# Editing a minibinder against a Tc1-like transposase DDE domain

The starting design was a 68-residue minibinder that laid its β-strands against a bacterial Tc1-like transposase DDE domain-containing protein. All structures, and all effects on binding, were computed rather than measured.

Target sequence: MGLDNVDVWFQDEARFGQQNTTTRLWAKRGSRPRAVKQQQFEYAYLFGSACPARGIGEALVVPWVNKDIMVEHLKQISAVTEKGRHAVVIMDGAGWHTDDIAEQFSNVSIIKLPPYSPELNPIEQVWSWLRQHYLANQSFTDYQDIVSKVCTAWNRFLERADRVTQKCTRDWIDLIS

Starting binder: MKTYVYFFRARDSRSGRSRTRRLIVTITGASDRYITVELVYEDDEDGPSRRFEVKLWKNRAYSVEFED

Here is the predicted structure of the unmutated complex.
């Protein structure tokens, strides 16, 4: 296998929920009273991965996080990694990310970053983009609505391969060329 | 060697300031069993750089280890 046959992926989980993340965006300048919101919290978790060099990504939206769901997410990455290629997946080293989660995938290897270190993972910029561009000013009616809106947001992000590449690599090209 | 460079904004958890950070991923070797990968994190001007080197199982997809 040549060194050019390695795909580098960044993976992380993000939570989206009914606590209105857009409350600040609805506060008008000079407004004193903030709306007091009666809140019931429902959340969905996005398992998301991006391969910036190829401009692709994979995702699952689920009600909780665990090892079995990570295995299903890795199946997505394994399935889009062509024969003769190998995926190196860089992820957070949370305690439930055990060393055996890639065991069943001959074309996937995992690099676990120090646990709870989001500042080390470029995919955090994707979460920020989703929240700002598609999920800002959204109210969710129930869990299924969260899932639908998050899936739509993720798919809108993926519609432009250059956007996936740019979120992870653009500034390097601008700085060094 | 195959090298990938990623630029991103990272927030310092202590100060809350955003900094531009580089992650340099280098595939330094590949064999029938292993892939060797180096990760180097570099902050803008004044931050420390952090380096990780790791040997990955290729044909069995087991665990990932960080090595210097």
């Amino acid at each position: 296998m040549g060194l050019d046959n390695v795909d580098v992926w960044f993976q992380d989980e993000a939570r989206f929920g009914q606590q209105n993340t857009t409350t600040r965006l609805w506060a008008k300048r000079g407004s004193r009273p903030r709306a007091v919101k009666q809140q019931q919290f429902e959340y969905a978790y996005l398992f998301g991965s991006a391969c910036p060099a190829r401009g692709i990504g994979e995702a699952l939206v689920v009600p909780w996080v665990n090892k079995d769901i990570m295995v299903e997410h890795l199946k997505q990455i394994s399935a889009v990694t062509e024969k003769g290629r190998h995926a190196v997946v860089i992820m957070d080293g949370a305690g439930w990310h055990t060393d055996d989660i890639a065991e069943q995938f001959s074309n996937v290897s995992i690099i676990k970053l120090p646990p709870y270190s989001p500042e080390l993972n470029p995919i955090e910029q994707v979460w920020s983009w989703l929240r700002q561009h598609y999920l800002a000013n959204q109210s969710f009616t129930d869990y299924q609505d969260i899932v639908s809106k998050v899936c739509t947001a993720w798919n809108r992000f993926l519609e432009r391969a250059d956007r996936v590449t740019q979120k992870c690599t653009r500034d390097w090209i601008d700085l060094i060329s | 060697m195959k090298t990938y460079v990623y630029f991103f904004r990272a927030r310092d958890s202590r100060s809350g300031r955003s900094r531009t950070r580089r992650l340099i991923v280098t595939i330094t070797g590949a064999s029938d069993r292993y892939i060797t990968v180096e990760l180097v994190y570099e902050d803008d001007e004044d931050g420390p750089s952090r380096r990780f080197e790791v040997k990955l199982w290729k044909n069995r997809a087991y665990s990932v280890e960080f090595e210097d």

The binder's Y4, Y6, F8 and L23 covered a nonpolar stretch including target V8, F10, P52 and P122. Its V37, L39, V54, L56 and V64 gathered around target I111, while R21 and Y41 hydrogen-bonded to the backbone of target E119 and L120, respectively. Each variant was built on the current lead, the best design so far, and compared with it. Edits always refer to binder residues.

## 1. R21A+L23R+A61G

R21 bonded to the backbone of target E119, L23 rested on target F10 and P122, and A61 grazed target A102. The predicted effect on target engagement was a large reduction. No reliable pose emerged, and the starting design stayed. Putting arginine's charge against nonpolar rings may have been costly, but the edits were not tested separately.

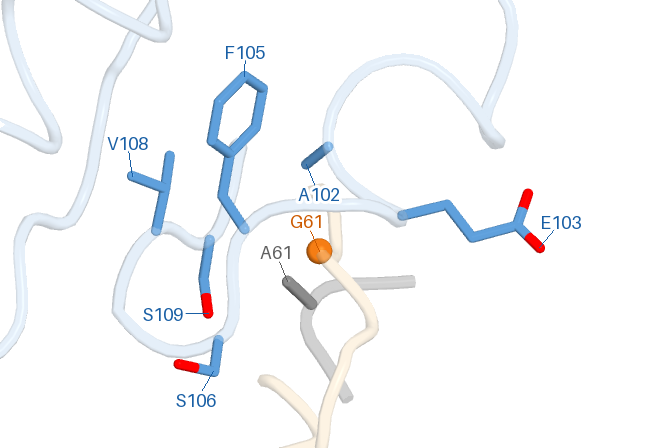
A61G overlaid on the earlier pose near target A102, E103 and S109, with the old side chain gray, the new one orange and target residues blue. Here and below, any dashes link polar atoms that lie close in one sampled model; some don't hold up in repeat predictions, and the text doesn't count them.

## 2. T20D

T20, in the second strand, had no lasting contact with the target. With T20D, the binder was predicted to bind more tightly, and this became the current lead. The aspartate made no lasting contact either, so the contacts do not explain the gain.

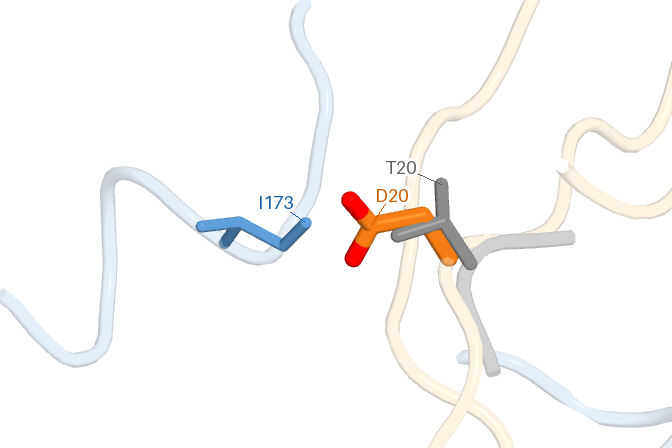
T20D with target I173.

## 3. F8Y+E53T+K58F

F8 lay against target L120, P122 and Q125, K58 touched target H86, and E53 had no regular partner. When these edits were modeled, the complex was about as stable as before, and the lead was unchanged. Y8 bonded to the target E119 backbone and kept P122 but lost its other contacts. F58 touched target M1 and H86, while T53 stayed uninvolved. Gains and losses may have canceled.

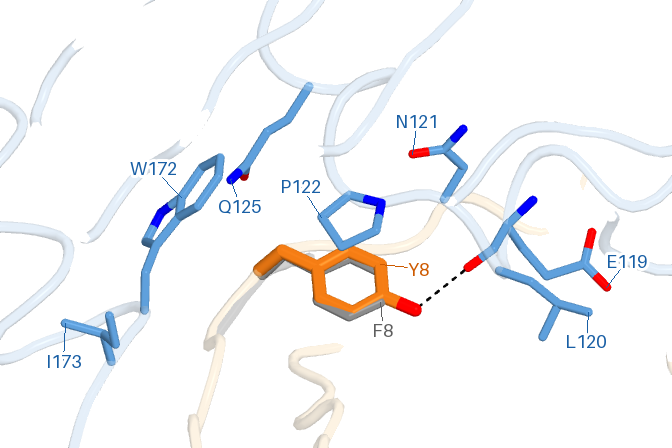
F8Y among target E119, L120, P122 and Q125.

## 4. V64Y

V64 packed against target I111 and formed a backbone hydrogen bond with target K112. Predicted engagement fell with V64Y, so it was dropped. Tyrosine still reached I111, but the bond was gone. The larger ring probably pushed the two main chains out of alignment.

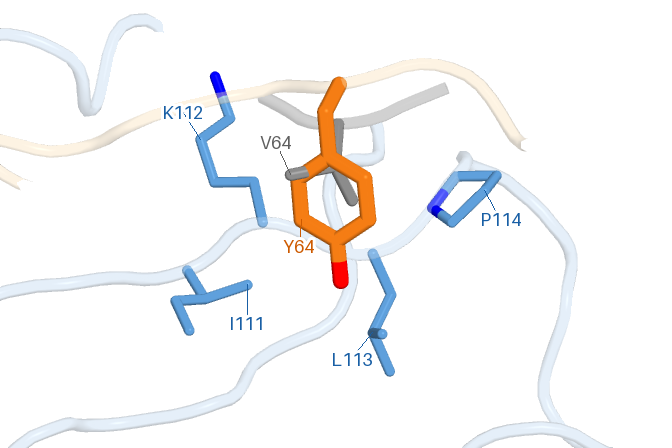
V64Y beside target I111, K112, L113 and P114.

## 5. Y6V+A10V+R60K

Y6 spanned target V8, F10, P52 and T169, A10 touched target E119, and R60 paired with the target I110 backbone. With these edits, the binder was expected to bind far less tightly, and they were discarded. V10 and K60 preserved the old contacts, whereas the binder's V6 retained only F10 and shifted toward target P122 and W172. Binder K2 and R21 also lost their contacts. Valine may have been too small to replace the ring, though that edit was not isolated.

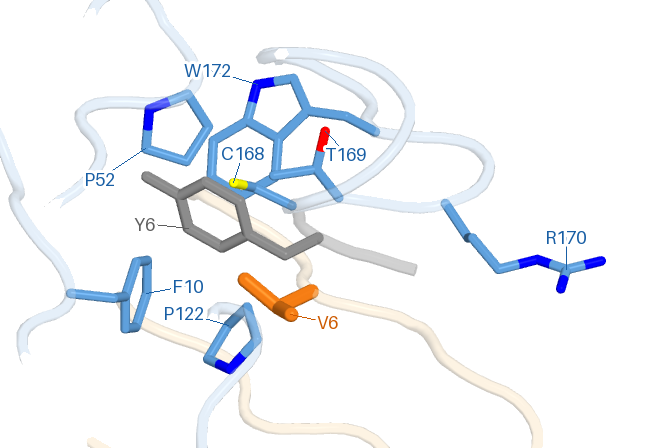
Y6V near target F10, P52, P122 and W172.

## 6. L39M+Y62A

L39 only brushed target I90, I111 and L113, and Y62 made backbone hydrogen bonds with target I110 and K112. The modeled complex was stabilized, and both edits entered the lead. M39 settled against I90 and I111, and A62 kept the backbone bonds. Binder N59 gained a bond to target S109, and R60 reached target E103. Flexible methionine may have fitted better, or removing tyrosine may have let the neighboring loop approach.

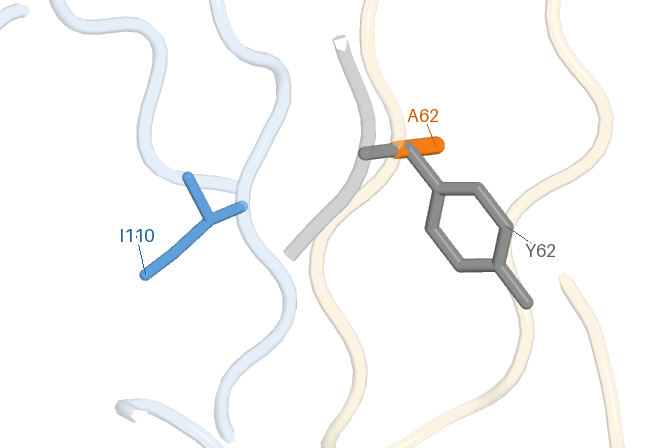
Y62A beside target I110.

## 7. N59K

N59 formed backbone bonds with target E103 and V108, bonded through its backbone to target S109, and leaned on E103. The computed effect of N59K was a steep drop in engagement, and it was rejected. No dependable pose was found, although lysine might seem suited to a neighboring glutamate. Asparagine readily adopts unusual turn conformations, so it may have been holding the loop in the shape those bonds required.

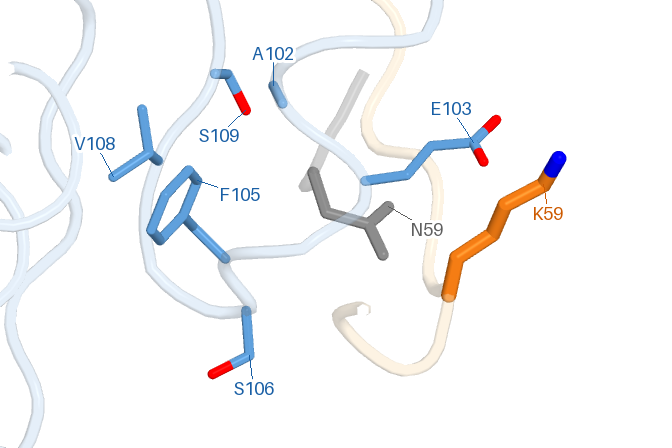
N59K overlaid on the earlier pose near target E103, V108 and S109.

## 8. Y4F+F7E+A30V

Y4 bonded to the backbone of target V6 and packed against target V8 and A53. F7 touched target R170 and D174, and A30 skimmed target M1 and L3. With these edits, predicted binding was far weaker, and the lead stood. The variant had no trustworthy pose. Losing Y4's hydroxyl or placing a negative charge near D174 could each have contributed.

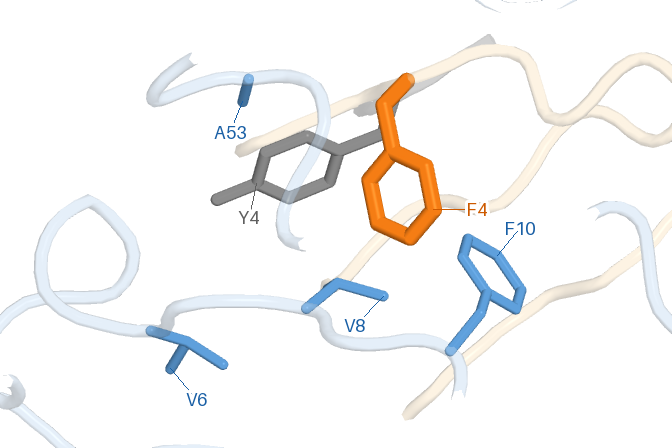
Y4F overlaid on the earlier pose near target V6, V8, F10 and A53.

## 9. V37I

V37, in the third strand, rested on target I111. When V37I was modeled, the complex was stabilized, giving a new lead. Isoleucine kept I111 and also reached target V88, while binder F7 picked up target I173. The extra carbon probably filled nonpolar space while preserving the branched shape that suits a strand.

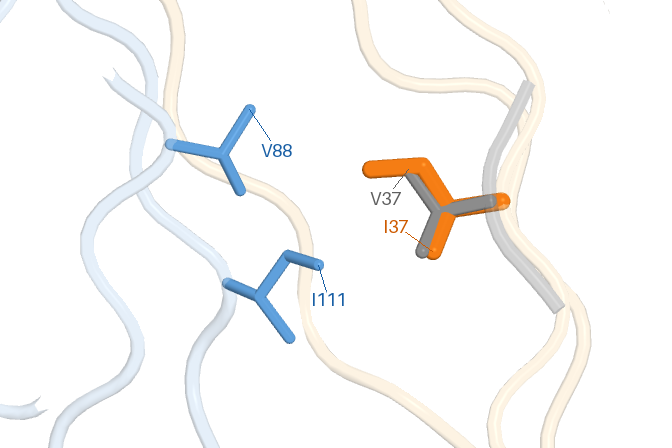
V37I with target V88 and I111.

## 10. F8Y

In this lead, F8 packed against target P122. Predicted engagement with F8Y was comparable, and phenylalanine stayed. Y8 kept P122 and bonded to the target E119 backbone, but binder R21 lost its own bond there and F7 lost target I173. Binder D12 also came near the like-charged E119. The new bond seemingly bought no more than it cost.

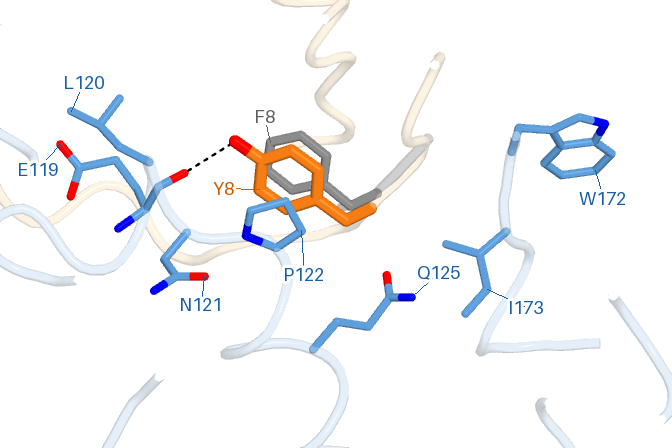
F8Y near target E119, N121 and P122.

## 11. A61L+S63G

A61 touched target D99 and I110, and S63 lay at the edge of contact with target K112. With this pair, the binder was predicted to bind much less tightly, so neither was kept. L61 added K112 to alanine's contacts, G63 remained marginal, and binder F52 lost target P114. Leucine may have crowded the site, or glycine may have loosened the strand paired with the target.

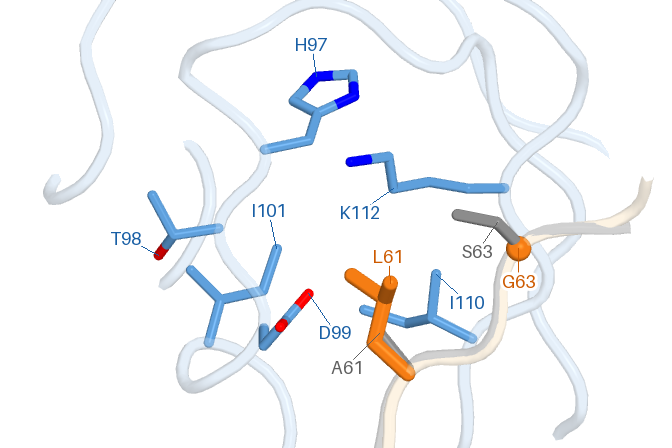
A61L+S63G near target D99, I110 and K112.

## 12. A30V+K58F+V64A

A30 grazed target M1 and L3, K58 lay against target M1 and H86, and V64 bonded to the target K112 backbone. The modeled complex was stabilized, and all three edits were carried forward. V30 packed against M1 and L3, F58 kept lysine's partners, and A64 preserved the bond that tyrosine had lost in variant 4. Binder F8 regained target L120, while F7 and F52 lost contacts. Better nonpolar coverage of the target's N-terminus is a plausible reason, but no edit can be credited alone.

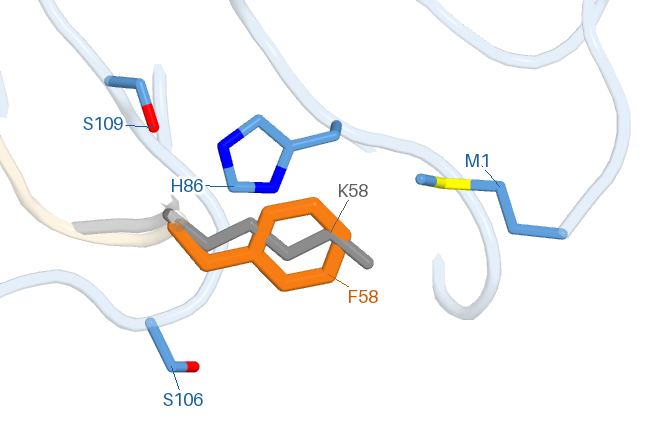
K58F near target M1, H86, S106 and S109.

## 13. F8Y+R21Y+A61T

F8 contacted target L120, P122 and Q125, R21 bonded to the target E119 backbone, and A61 touched target I110. Computed engagement was essentially unchanged, and the lead remained. Y8 took over the E119 bond but left L120, and Y21 packed against E119. Binder S13 also bonded to E119, while D12 brought a like charge close. T61 bonded to the target D99 backbone and reached target K112. The added polar contacts may only have repaid the cost of displacing water.

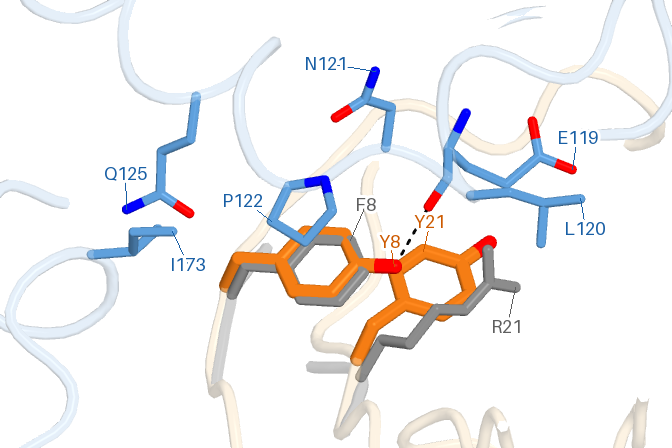
F8Y+R21Y around target E119, L120, P122 and Q125.

## 14. A10G+L23Y+N59D

A10 touched target E119, L23 sat on target F10 and P122, and N59 tied its loop to target E103, V108 and S109. With these edits, binding was expected to be far weaker, and they were set aside. The model gave no credible pose. Aspartate could have repelled E103, tyrosine could have overfilled leucine's site, and glycine could have loosened the first strand.

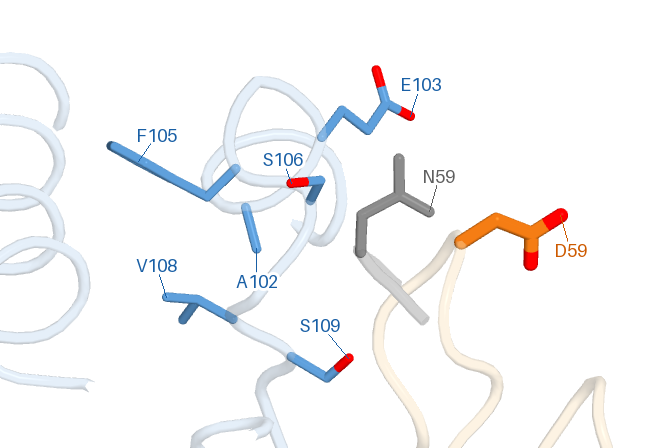
N59D near target E103, V108 and S109.

## 15. F8Y

F8 again began against target L120, P122 and Q125. When F8Y was modeled alone on this lead, stability was about the same, and the edit was not adopted. Y8 exchanged L120 packing for the target E119 backbone bond, apparently an even trade. Binder Y6 also reached target I173, and A61 reached target D99.

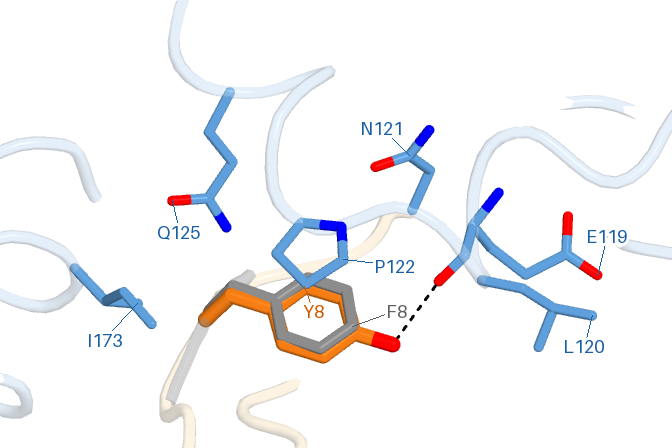
F8Y with target E119, L120, P122 and Q125.

## 16. F8Y+S49K+A61T

F8 touched target L120, P122 and Q125, A61 touched target I110, and S49 had no persistent contact. Predicted engagement was comparable, so the lead held. Y8 bonded to the target E119 backbone but kept only P122 for packing. T61 bonded to the target D99 backbone and reached target K112, and K49 remained uninvolved. Once more, additional hydrogen bonds brought no evident benefit.

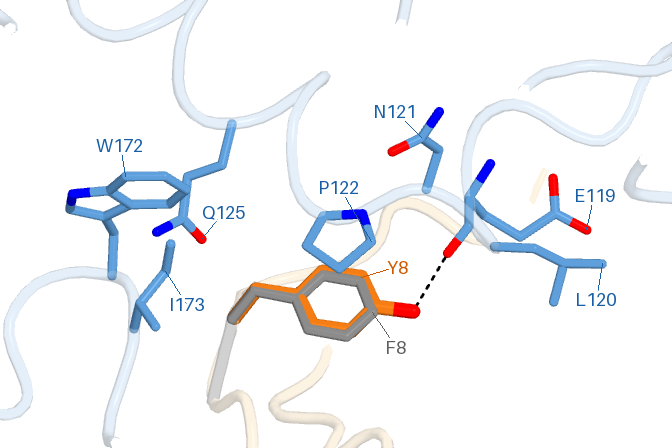
F8Y beside target E119, P122 and Q125.

## What the predictions favor

The best design was variant 12, carrying T20D+A30V+V37I+L39M+K58F+Y62A+V64A. It was predicted to bind far better than the start, with a confidently modeled interface.

Final binder: MKTYVYFFRARDSRSGRSRDRRLIVTITGVSDRYITIEMVYEDDEDGPSRRFEVKLWFNRAASAEFED

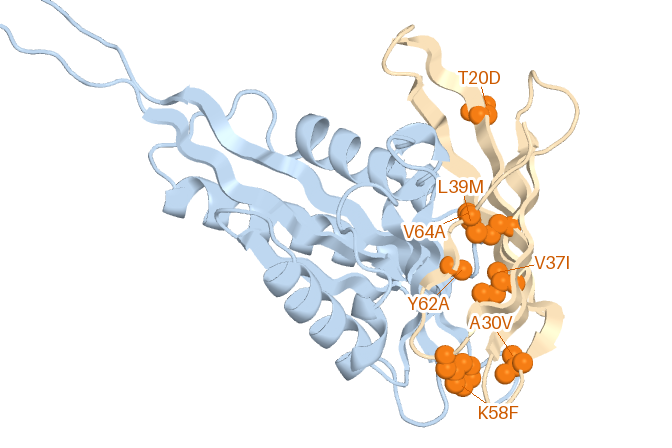
The whole final complex, with the target pale blue, the binder pale orange and side chains that differ from the start shown as orange spheres.

The predictions favor nonpolar side chains over target V88, I90 and I111, supplied by binder I37, M39 and L56. Isoleucine at 37 had the most direct support. Binder V30 and F58 covered the target's N-terminus. Binder Y4, Y6, F8 and L23 carried the patch from target V8 to P122, with phenylalanine and tyrosine about equal at position 8. T20D helped for reasons that remained unclear.

The predictions also favor preserving backbone pairing between binder residues 59 to 64 and target E103 and V108 to K112. That was best served by asparagine at 59, alanine or threonine at 61, and alanine at 62 and 64. Lysine at 59 and tyrosine at 64 were each unfavorable alone. Shrinking Y6, replacing L23, removing Y4's hydroxyl and introducing glycines also look worth avoiding, although those edits fared poorly only in combinations.